Client: The target is the N-terminal domain of a Desulfovibrio cobalamin-independent synthase: MQTHILGFPSIGRHRELKLALESFWRGDTCAQTLKETAHNLQHQHWNIQQQAGLTHVATGDFSLYDRMLDTSIMLGAIPSRFAPCDRGGKDESARYFAMARGDASRNIPALEMTKWLDTNYHYLVPEIEPDAVWTPGEHPLLEATMRAAALGFSPKPAVIGPFTWLALAKGQAKADPHSP

The starting 64-residue minibinder is: VRRYYFKVVVGGTKIPVEVEDPADDDDDDDDVEKLILAFVALFFGGSKNSDEAFAELLSILRHN

Folding the sequences together gives this model.
């Protein structure tokens, strides 16, 4: 079995998560139900790691859809076209999945998906807008890490580094007005 | 080296953090390590806003 560095899984690696996502996308279940499913799966994964004799359990390797997307969300790198999809946490899942899959009702295209270098793994390409205003994002890695600790595990967060995130992004990074 | 290991304070406790950055081409530069740690701190509720940390990252990438 081969795994990505930092455990880059494709979406749908867990049948339970896939079914929960499809149910949520159909409108059969709410965002809270999806969140509870994700939390239960994470807890099961941490139990398996601890039972296997690991002293630390991984956080940050779990994603609802894509780890590059998760990183972009944590950095606040949200393209302006997605602003109408969710505001202030009322339905953060709607904006997340609009970024991943598009929003047909608003005619908003998704982020591009492309292959990770010379592998069969795909990721959602971050977009850096030249006039973007970066806002503080939620801290899902902090939340998961604190939750693992509260459940009695010893967490070891795993993150994608900034040079890789930026190298895989597209668009113009013109945040510096003093560029020579 | 494309992997970095740090300790970060979360809820008053130091925890180990692993950073994987295969696009990083210089594993012996102390300034790069400091930037990566500052960037990672944003994921754990650091006080700097994203614009400030992003501007620092862009500045370093433009000089490489």
């Amino acid at each position: 079995m081969q795994t990505h560095i930092l455990g880059f899984p494709s979406i749908g690696r867990h049948r339970e998560l896939k079914l929960a996502l499809e149910s949520f996308w159909r409108g059969d279940t709410c965002a809270q139900t999806l969140k509870e499913t994700a939390h239960n799966l994470q807890h099961q994964h941490w139990n398996i790691q601890q039972q296997a004799g690991l002293t630390h359990v991984a956080t940050g390797d779990f994603s609802l859809y894509d780890r590059m997307l998760d990183t972009s969300i944590m950095l606040g790198a949200i393209p302006s076209r997605f602003a109408p999809c969710d505001r202030g946490g009322k339905d953060e899942s709607a904006r997340y999945f609009a970024m991943a899959r598009g929003d047909a009702s608003r005619n908003i295209p998704a982020l591009e998906m492309t292959k990770w270098l010379d592998t069969n793994y795909h990721y959602l390409v971050p977009e850096i807008e030249p006039d973007a205003v970066w806002t503080p994002g939620e801290h899902p890695l902090l939340e998961a890490t604190m939750r693992a600790a509260a459940l009695g595990f010893s967490p070891k967060p795993a993150v994608i580094g900034p040079f890789t995130w930026l190298a895989l992004a597209k668009g113009q990074a013109k945040a510096d007005p003093h560029s020579p | 080296v494309r992997r970095y290991y740090f300790k970060v304070v979360v809820g008053g406790t130091k925890i180990p953090v692993e950073v994987e950055d295969p696009a990083d081409d210089d594993d012996d530069d102390d300034d790069v390590e400091k930037l990566i740690l500052a960037f990672v701190a944003l994921f754990f509720g650091g006080s700097k806003n994203s614009d400030e940390a992003f501007a620092e990252l862009l500045s370093i990438l433009r000089h490489n």

What is the site like?

Consultant: The binder's second strand pairs with the target strand around Val159, while its helices cover a hydrophobic patch including target Leu75, Trp134, Pro162 and Phe163. All structures and binding verdicts here come from computation, not experiment.

Client: Does E18M+E20R+F54Y+L57V bring about stronger binding than the starting design's?

Consultant: No, predicted binding weakens sharply, leaving no reliable pose. The swaps remove a salt bridge to target Lys156 and alter side chains touching target Trp134 and Leu166, but none can be singled out.

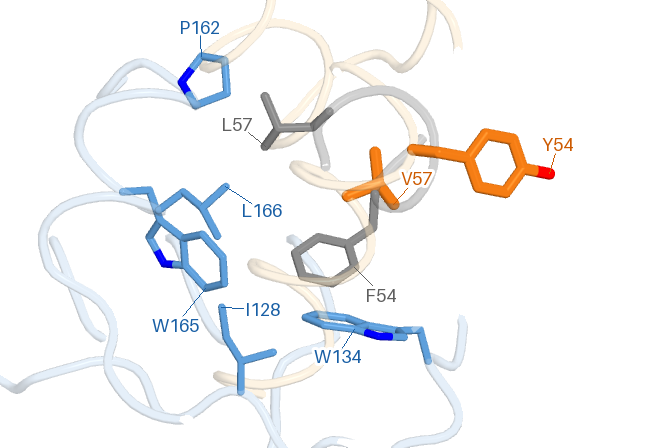
F54Y+L57V overlaid on the earlier pose near target Trp134, Trp165 and Leu166, with old side chains gray, new ones orange and target residues blue. Dashes in these pictures mark polar contacts in a single prediction; some don't hold up in repeat predictions, and the text doesn't count them.

Client: After I15L+D24V+D51E, does the binder bind more or less avidly?

Consultant: More avidly, the model suggests, so this becomes the running best. Strand position 15 trades target Pro157 for Pro155, while Val24 and Glu51 keep their predecessors' contacts with target Phe163 and Trp134. Valine may suit that aromatic neighbor better than charged aspartate.

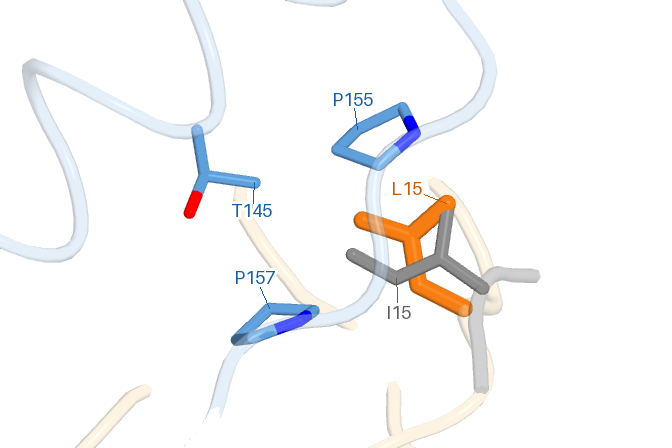
I15L beside target Thr145, Pro155 and Pro157.

Client: Does it bind better with D21E+S50A+S59E+L61H?

Consultant: No, worse by prediction. Glu21 preserves the hydrogen bonds to target Phe163 and Thr164, and positions 50 and 59 contribute little contact. Position 61 keeps target Leu166 but loses Phe163, as does binder Ala23, perhaps outweighing a new salt bridge from binder Glu20 to target Arg67.

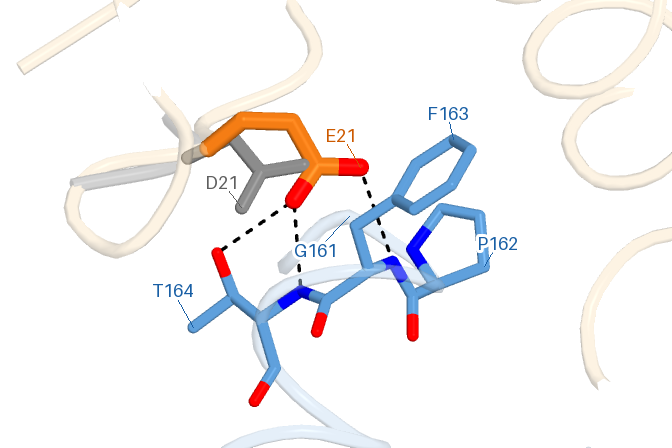
D21E beside target Gly161, Phe163 and Thr164.

Client: Does D21E+D26I+K34R+L35V strengthen binding over the running best?

Consultant: Yes, stronger binding is predicted, in a shifted pose, and all four swaps carry forward. Glu21 holds the same bonds. Loop position 26, previously unengaged, now meets target Phe163, Leu166 and Ala167. In the first helix, Arg34 gains hydrogen bonds to the target backbone at Glu129 and Ala132, and position 35 moves from target Phe163 to Trp134, Pro162 and Trp165. Both hydrophobic burial and polar anchoring plausibly help.

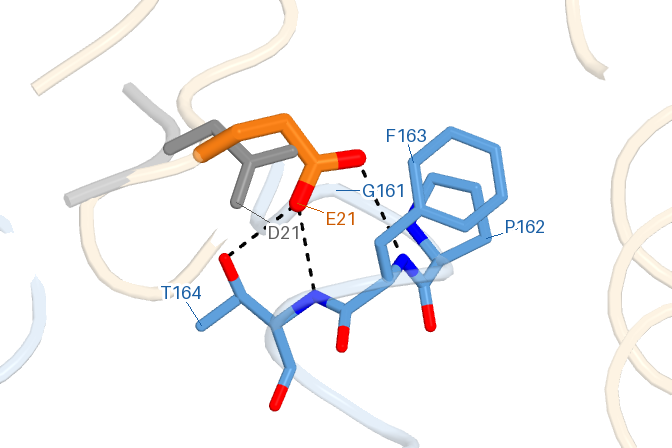
D21E with target Gly161, Pro162, Phe163 and Thr164.

Client: After V10I+D27K+F39H, is binding more or less avid?

Consultant: Less avid, as modelled. Ile10 only grazes target Leu142 and Thr145, where valine rested, and position 27 loses its faint touch on target Gln172. His39 retains target Pro162 but gives up phenylalanine's contacts with Leu75 and Val159. The pose shifts, so hydrophobic contact may be loosening in several places.

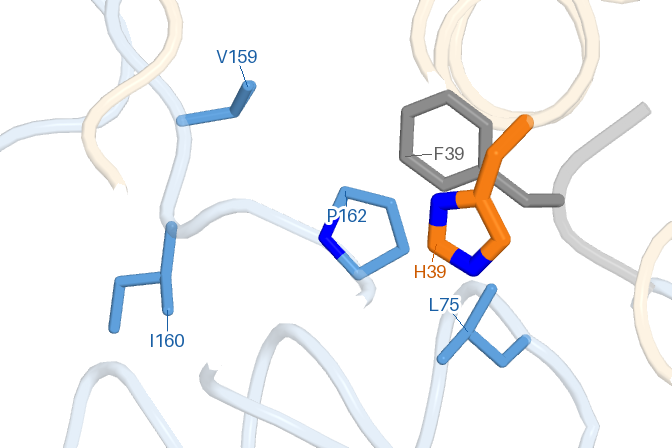
F39H near target Leu75, Val159 and Pro162.

Client: Is binding better with P22L+D25K+A38I?

Consultant: No, it is predicted to be far worse. In the loop, Leu22 still meets target Trp116, while Lys25 loses aspartate's light contact with target Lys174, possibly through repulsion. Ile38 loses alanine's seat against target Leu75 and Trp134 as the binder shifts.

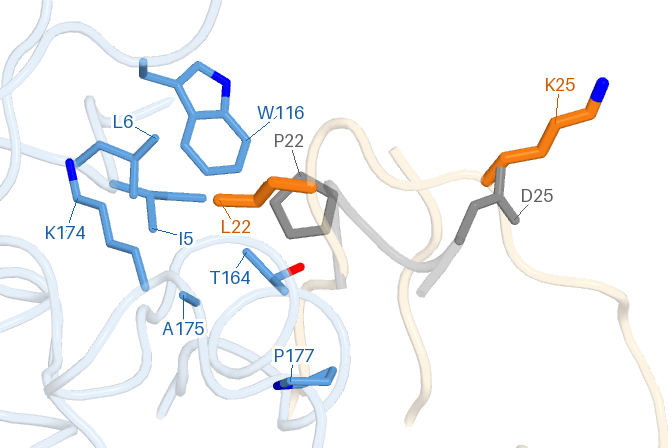
P22L+D25K near target Trp116, Thr164 and Lys174.

Client: Does F39H alone bring stronger binding?

Consultant: No, computed binding weakens greatly. Histidine keeps target Leu75 and Pro162 and hydrogen-bonds to the backbone of Ile160, but loses Val159. That bond apparently cannot repay putting a polar ring in a hydrophobic pocket.

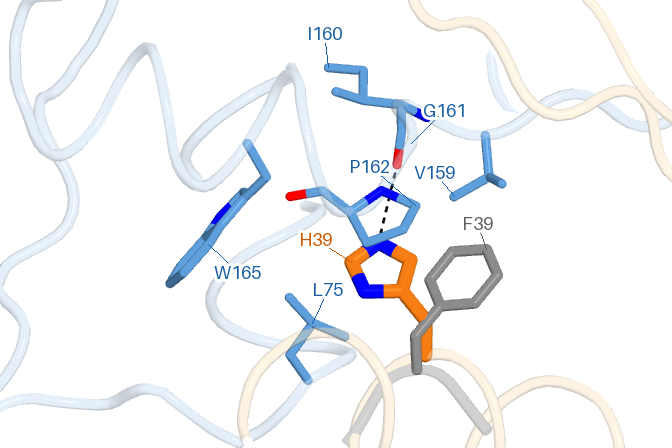
F39H among target Leu75, Val159, Ile160 and Pro162.

Client: With G11M+I26Q+V32F, does the binder hold on more or less avidly?

Consultant: Much less avidly, by prediction. Met11 gains firmer contact with target Met146, and Phe32 with target Phe163 and Leu166. Polar Gln26, however, abandons the patch isoleucine covered. That loss is a likely contributor, though the added bulk could also matter.

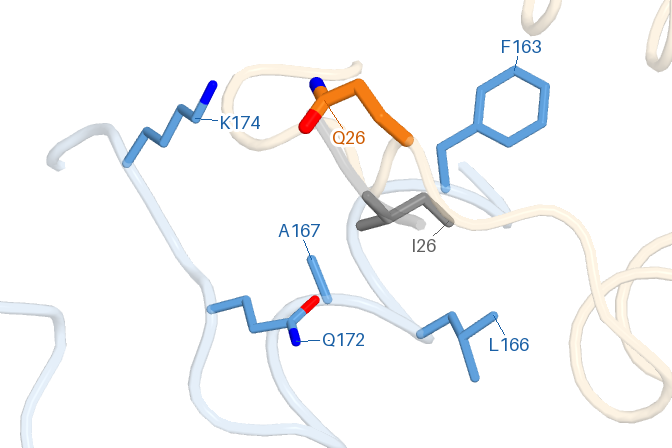
I26Q near target Phe163, Leu166 and Ala167.

Client: Does it bind better with D31L?

Consultant: No, far worse in the model. Asp31, in the first helix, forms a salt bridge with target Lys170. Leucine touches target Ile128 and Leu166 but cannot pair with that charge. Binder Asp29 also loses its bridge to Lys170, and Arg34 its bond to target Glu129, suggesting that Asp31 steadies a polar network.

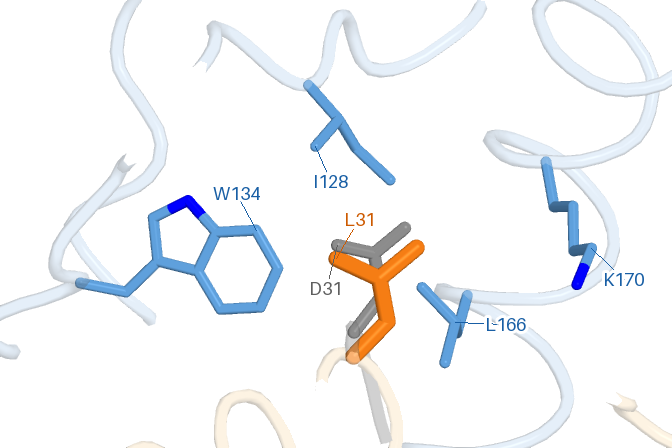
D31L beside target Ile128, Leu166 and Lys170.

Client: Does E21W+V35T+F39Y+L57A make binding stronger?

Consultant: No, predicted binding falls steeply, with no dependable placement. Tryptophan replaces a hydrogen-bonding glutamate, hydroxyls are added at positions 35 and 39, both against target Pro162, and alanine shortens a side chain touching target Phe163. Any could be costly.

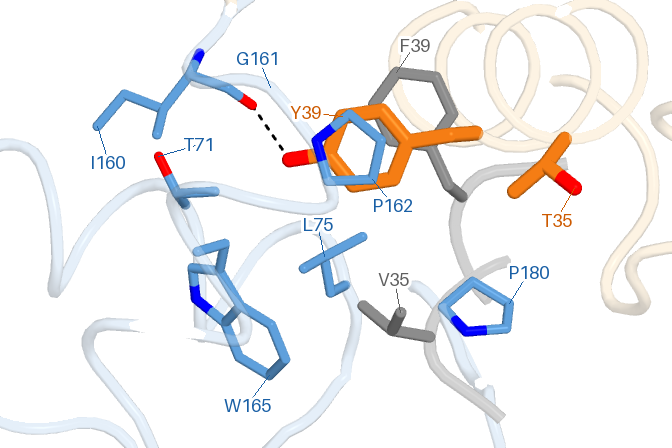
F39Y+V35T near target Leu75, Pro162 and Trp165.

Client: After A38I alone, is binding more or less avid?

Consultant: Far less avid, the prediction says. Alanine fits against target Leu75 and Trp134, whereas isoleucine finds no lasting contact. The binder shifts, pulling its Ile26 off target Leu166 and Ala167. The space is probably too tight for a branched side chain, which could also account for the P22L+D25K+A38I result.

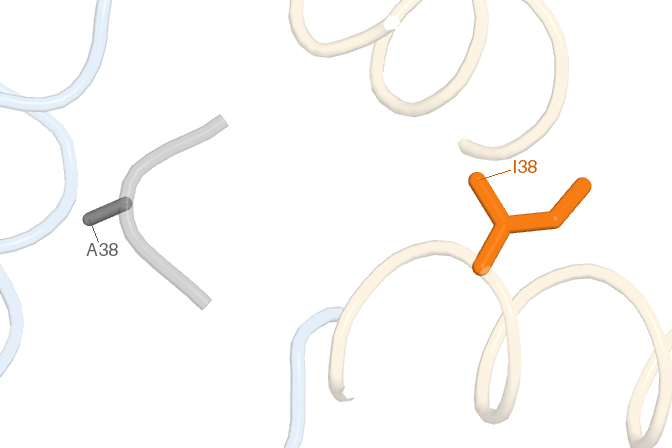
A38I with the old binder overlaid on the new pose, and no target residue near enough to draw.

Client: Does V17I+E21Q+D29E+D31Y improve binding?

Consultant: No, it is expected to be far worse. Ile17 stays against target Pro157, and Gln21 keeps most of glutamate's bonding, losing the link to the backbone of target Thr164. The pose shifts and neither Glu29 nor Tyr31 reaches target Lys170, consistent with that charge pairing mattering.

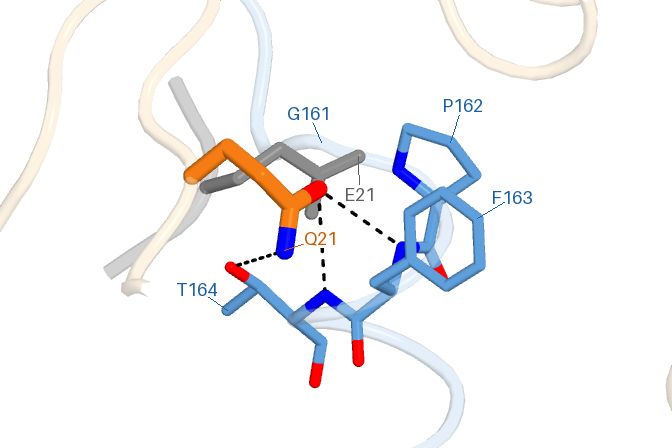
E21Q beside target Gly161, Phe163 and Thr164.

Client: Does L61H alone give stronger binding than the running best?

Consultant: Yes, stronger binding is predicted, and the swap is kept. In the second helix, histidine touches target Phe163 as leucine did, and binder Ile60 now joins it. The contacts explain little beyond that. L61H also appeared in an earlier losing variant, but with other swaps and a different background.

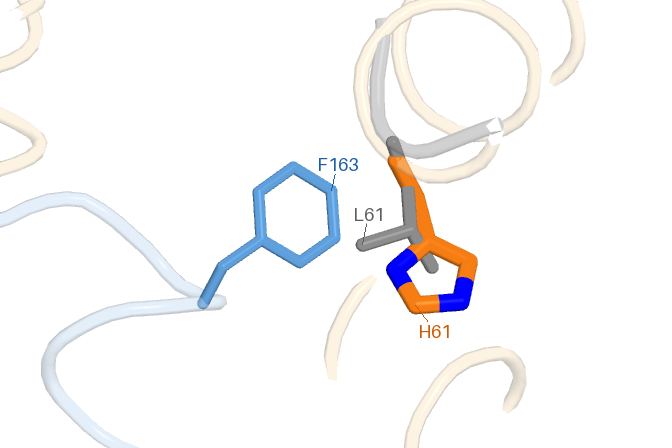
L61H beside target Phe163.

Client: After V10I+A23E+I36A, does it bind more or less avidly?

Consultant: Much less avidly, as computed, and the pose becomes uncertain. Val10 sat against target Leu142 and Thr145, Ala23 brushed target Lys174, and Ile36 covered target Phe163. Crowding, added charge or lost hydrophobic cover could each contribute.

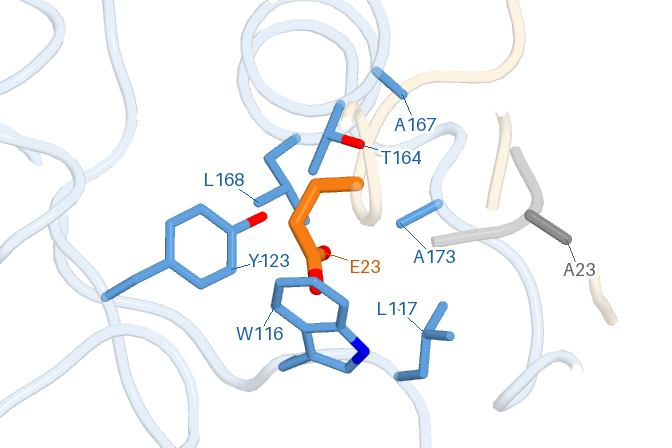
A23E overlaid on the earlier pose near target Trp116, Thr164 and Ala167.

Client: Is binding better with A23E+A38I+L42G?

Consultant: No, far worse by prediction, again without a trustworthy pose. A38I was already harmful alone. Gly42 also removes a side chain lying against target Met74, Pro136 and His139 and may loosen the helix. The effect of A23E cannot be separated.

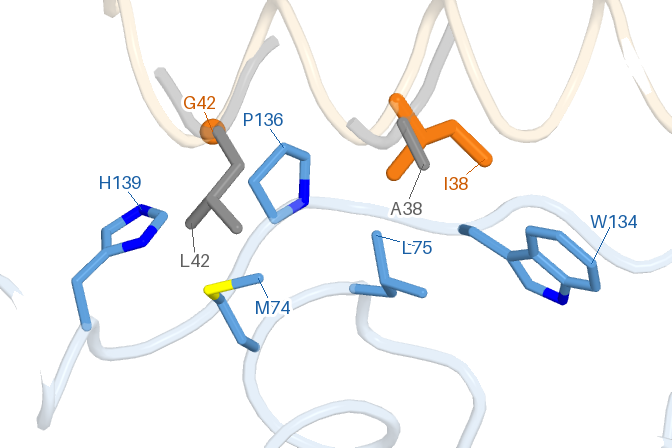
L42G+A38I near target Met74, Leu75, Trp134 and His139.

Client: Which design is best overall, and what does this target want?

Consultant: The best carries I15L+D21E+D24V+D26I+K34R+L35V+D51E+L61H and is predicted to bind far better than the start, with a confidently modelled interface: VRRYYFKVVVGGTKLPVEVEEPAVDIDDDDDVERVILAFVALFFGGSKNSEEAFAELLSIHRHN

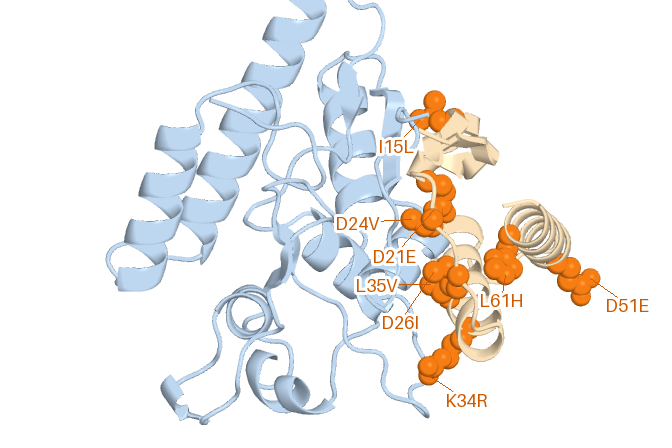
The final complex, with the target pale blue, the binder pale orange and side chains changed from the start as orange spheres.

The predictions favor a binder strand pairing through positions 18 and 20 with the backbone of target Pro157, Val159 and Gly161, followed by an acidic residue at 21 bonding to target Phe163 and Thr164. They favor hydrophobic side chains at binder positions 26, 35, 36, 42 and 43, arginine at 34 reaching the target backbone, and histidine at 61 beside target Phe163, though only the last was tested alone.

The clearest preferences are binder Phe39 in the pocket of target Leu75, Val159 and Pro162, small Ala38 against target Leu75 and Trp134, and Asp31 paired with target Lys170. The predictions argue against a polar ring at 39, bulk at 38, or trading the charge at 31 for hydrophobic contact.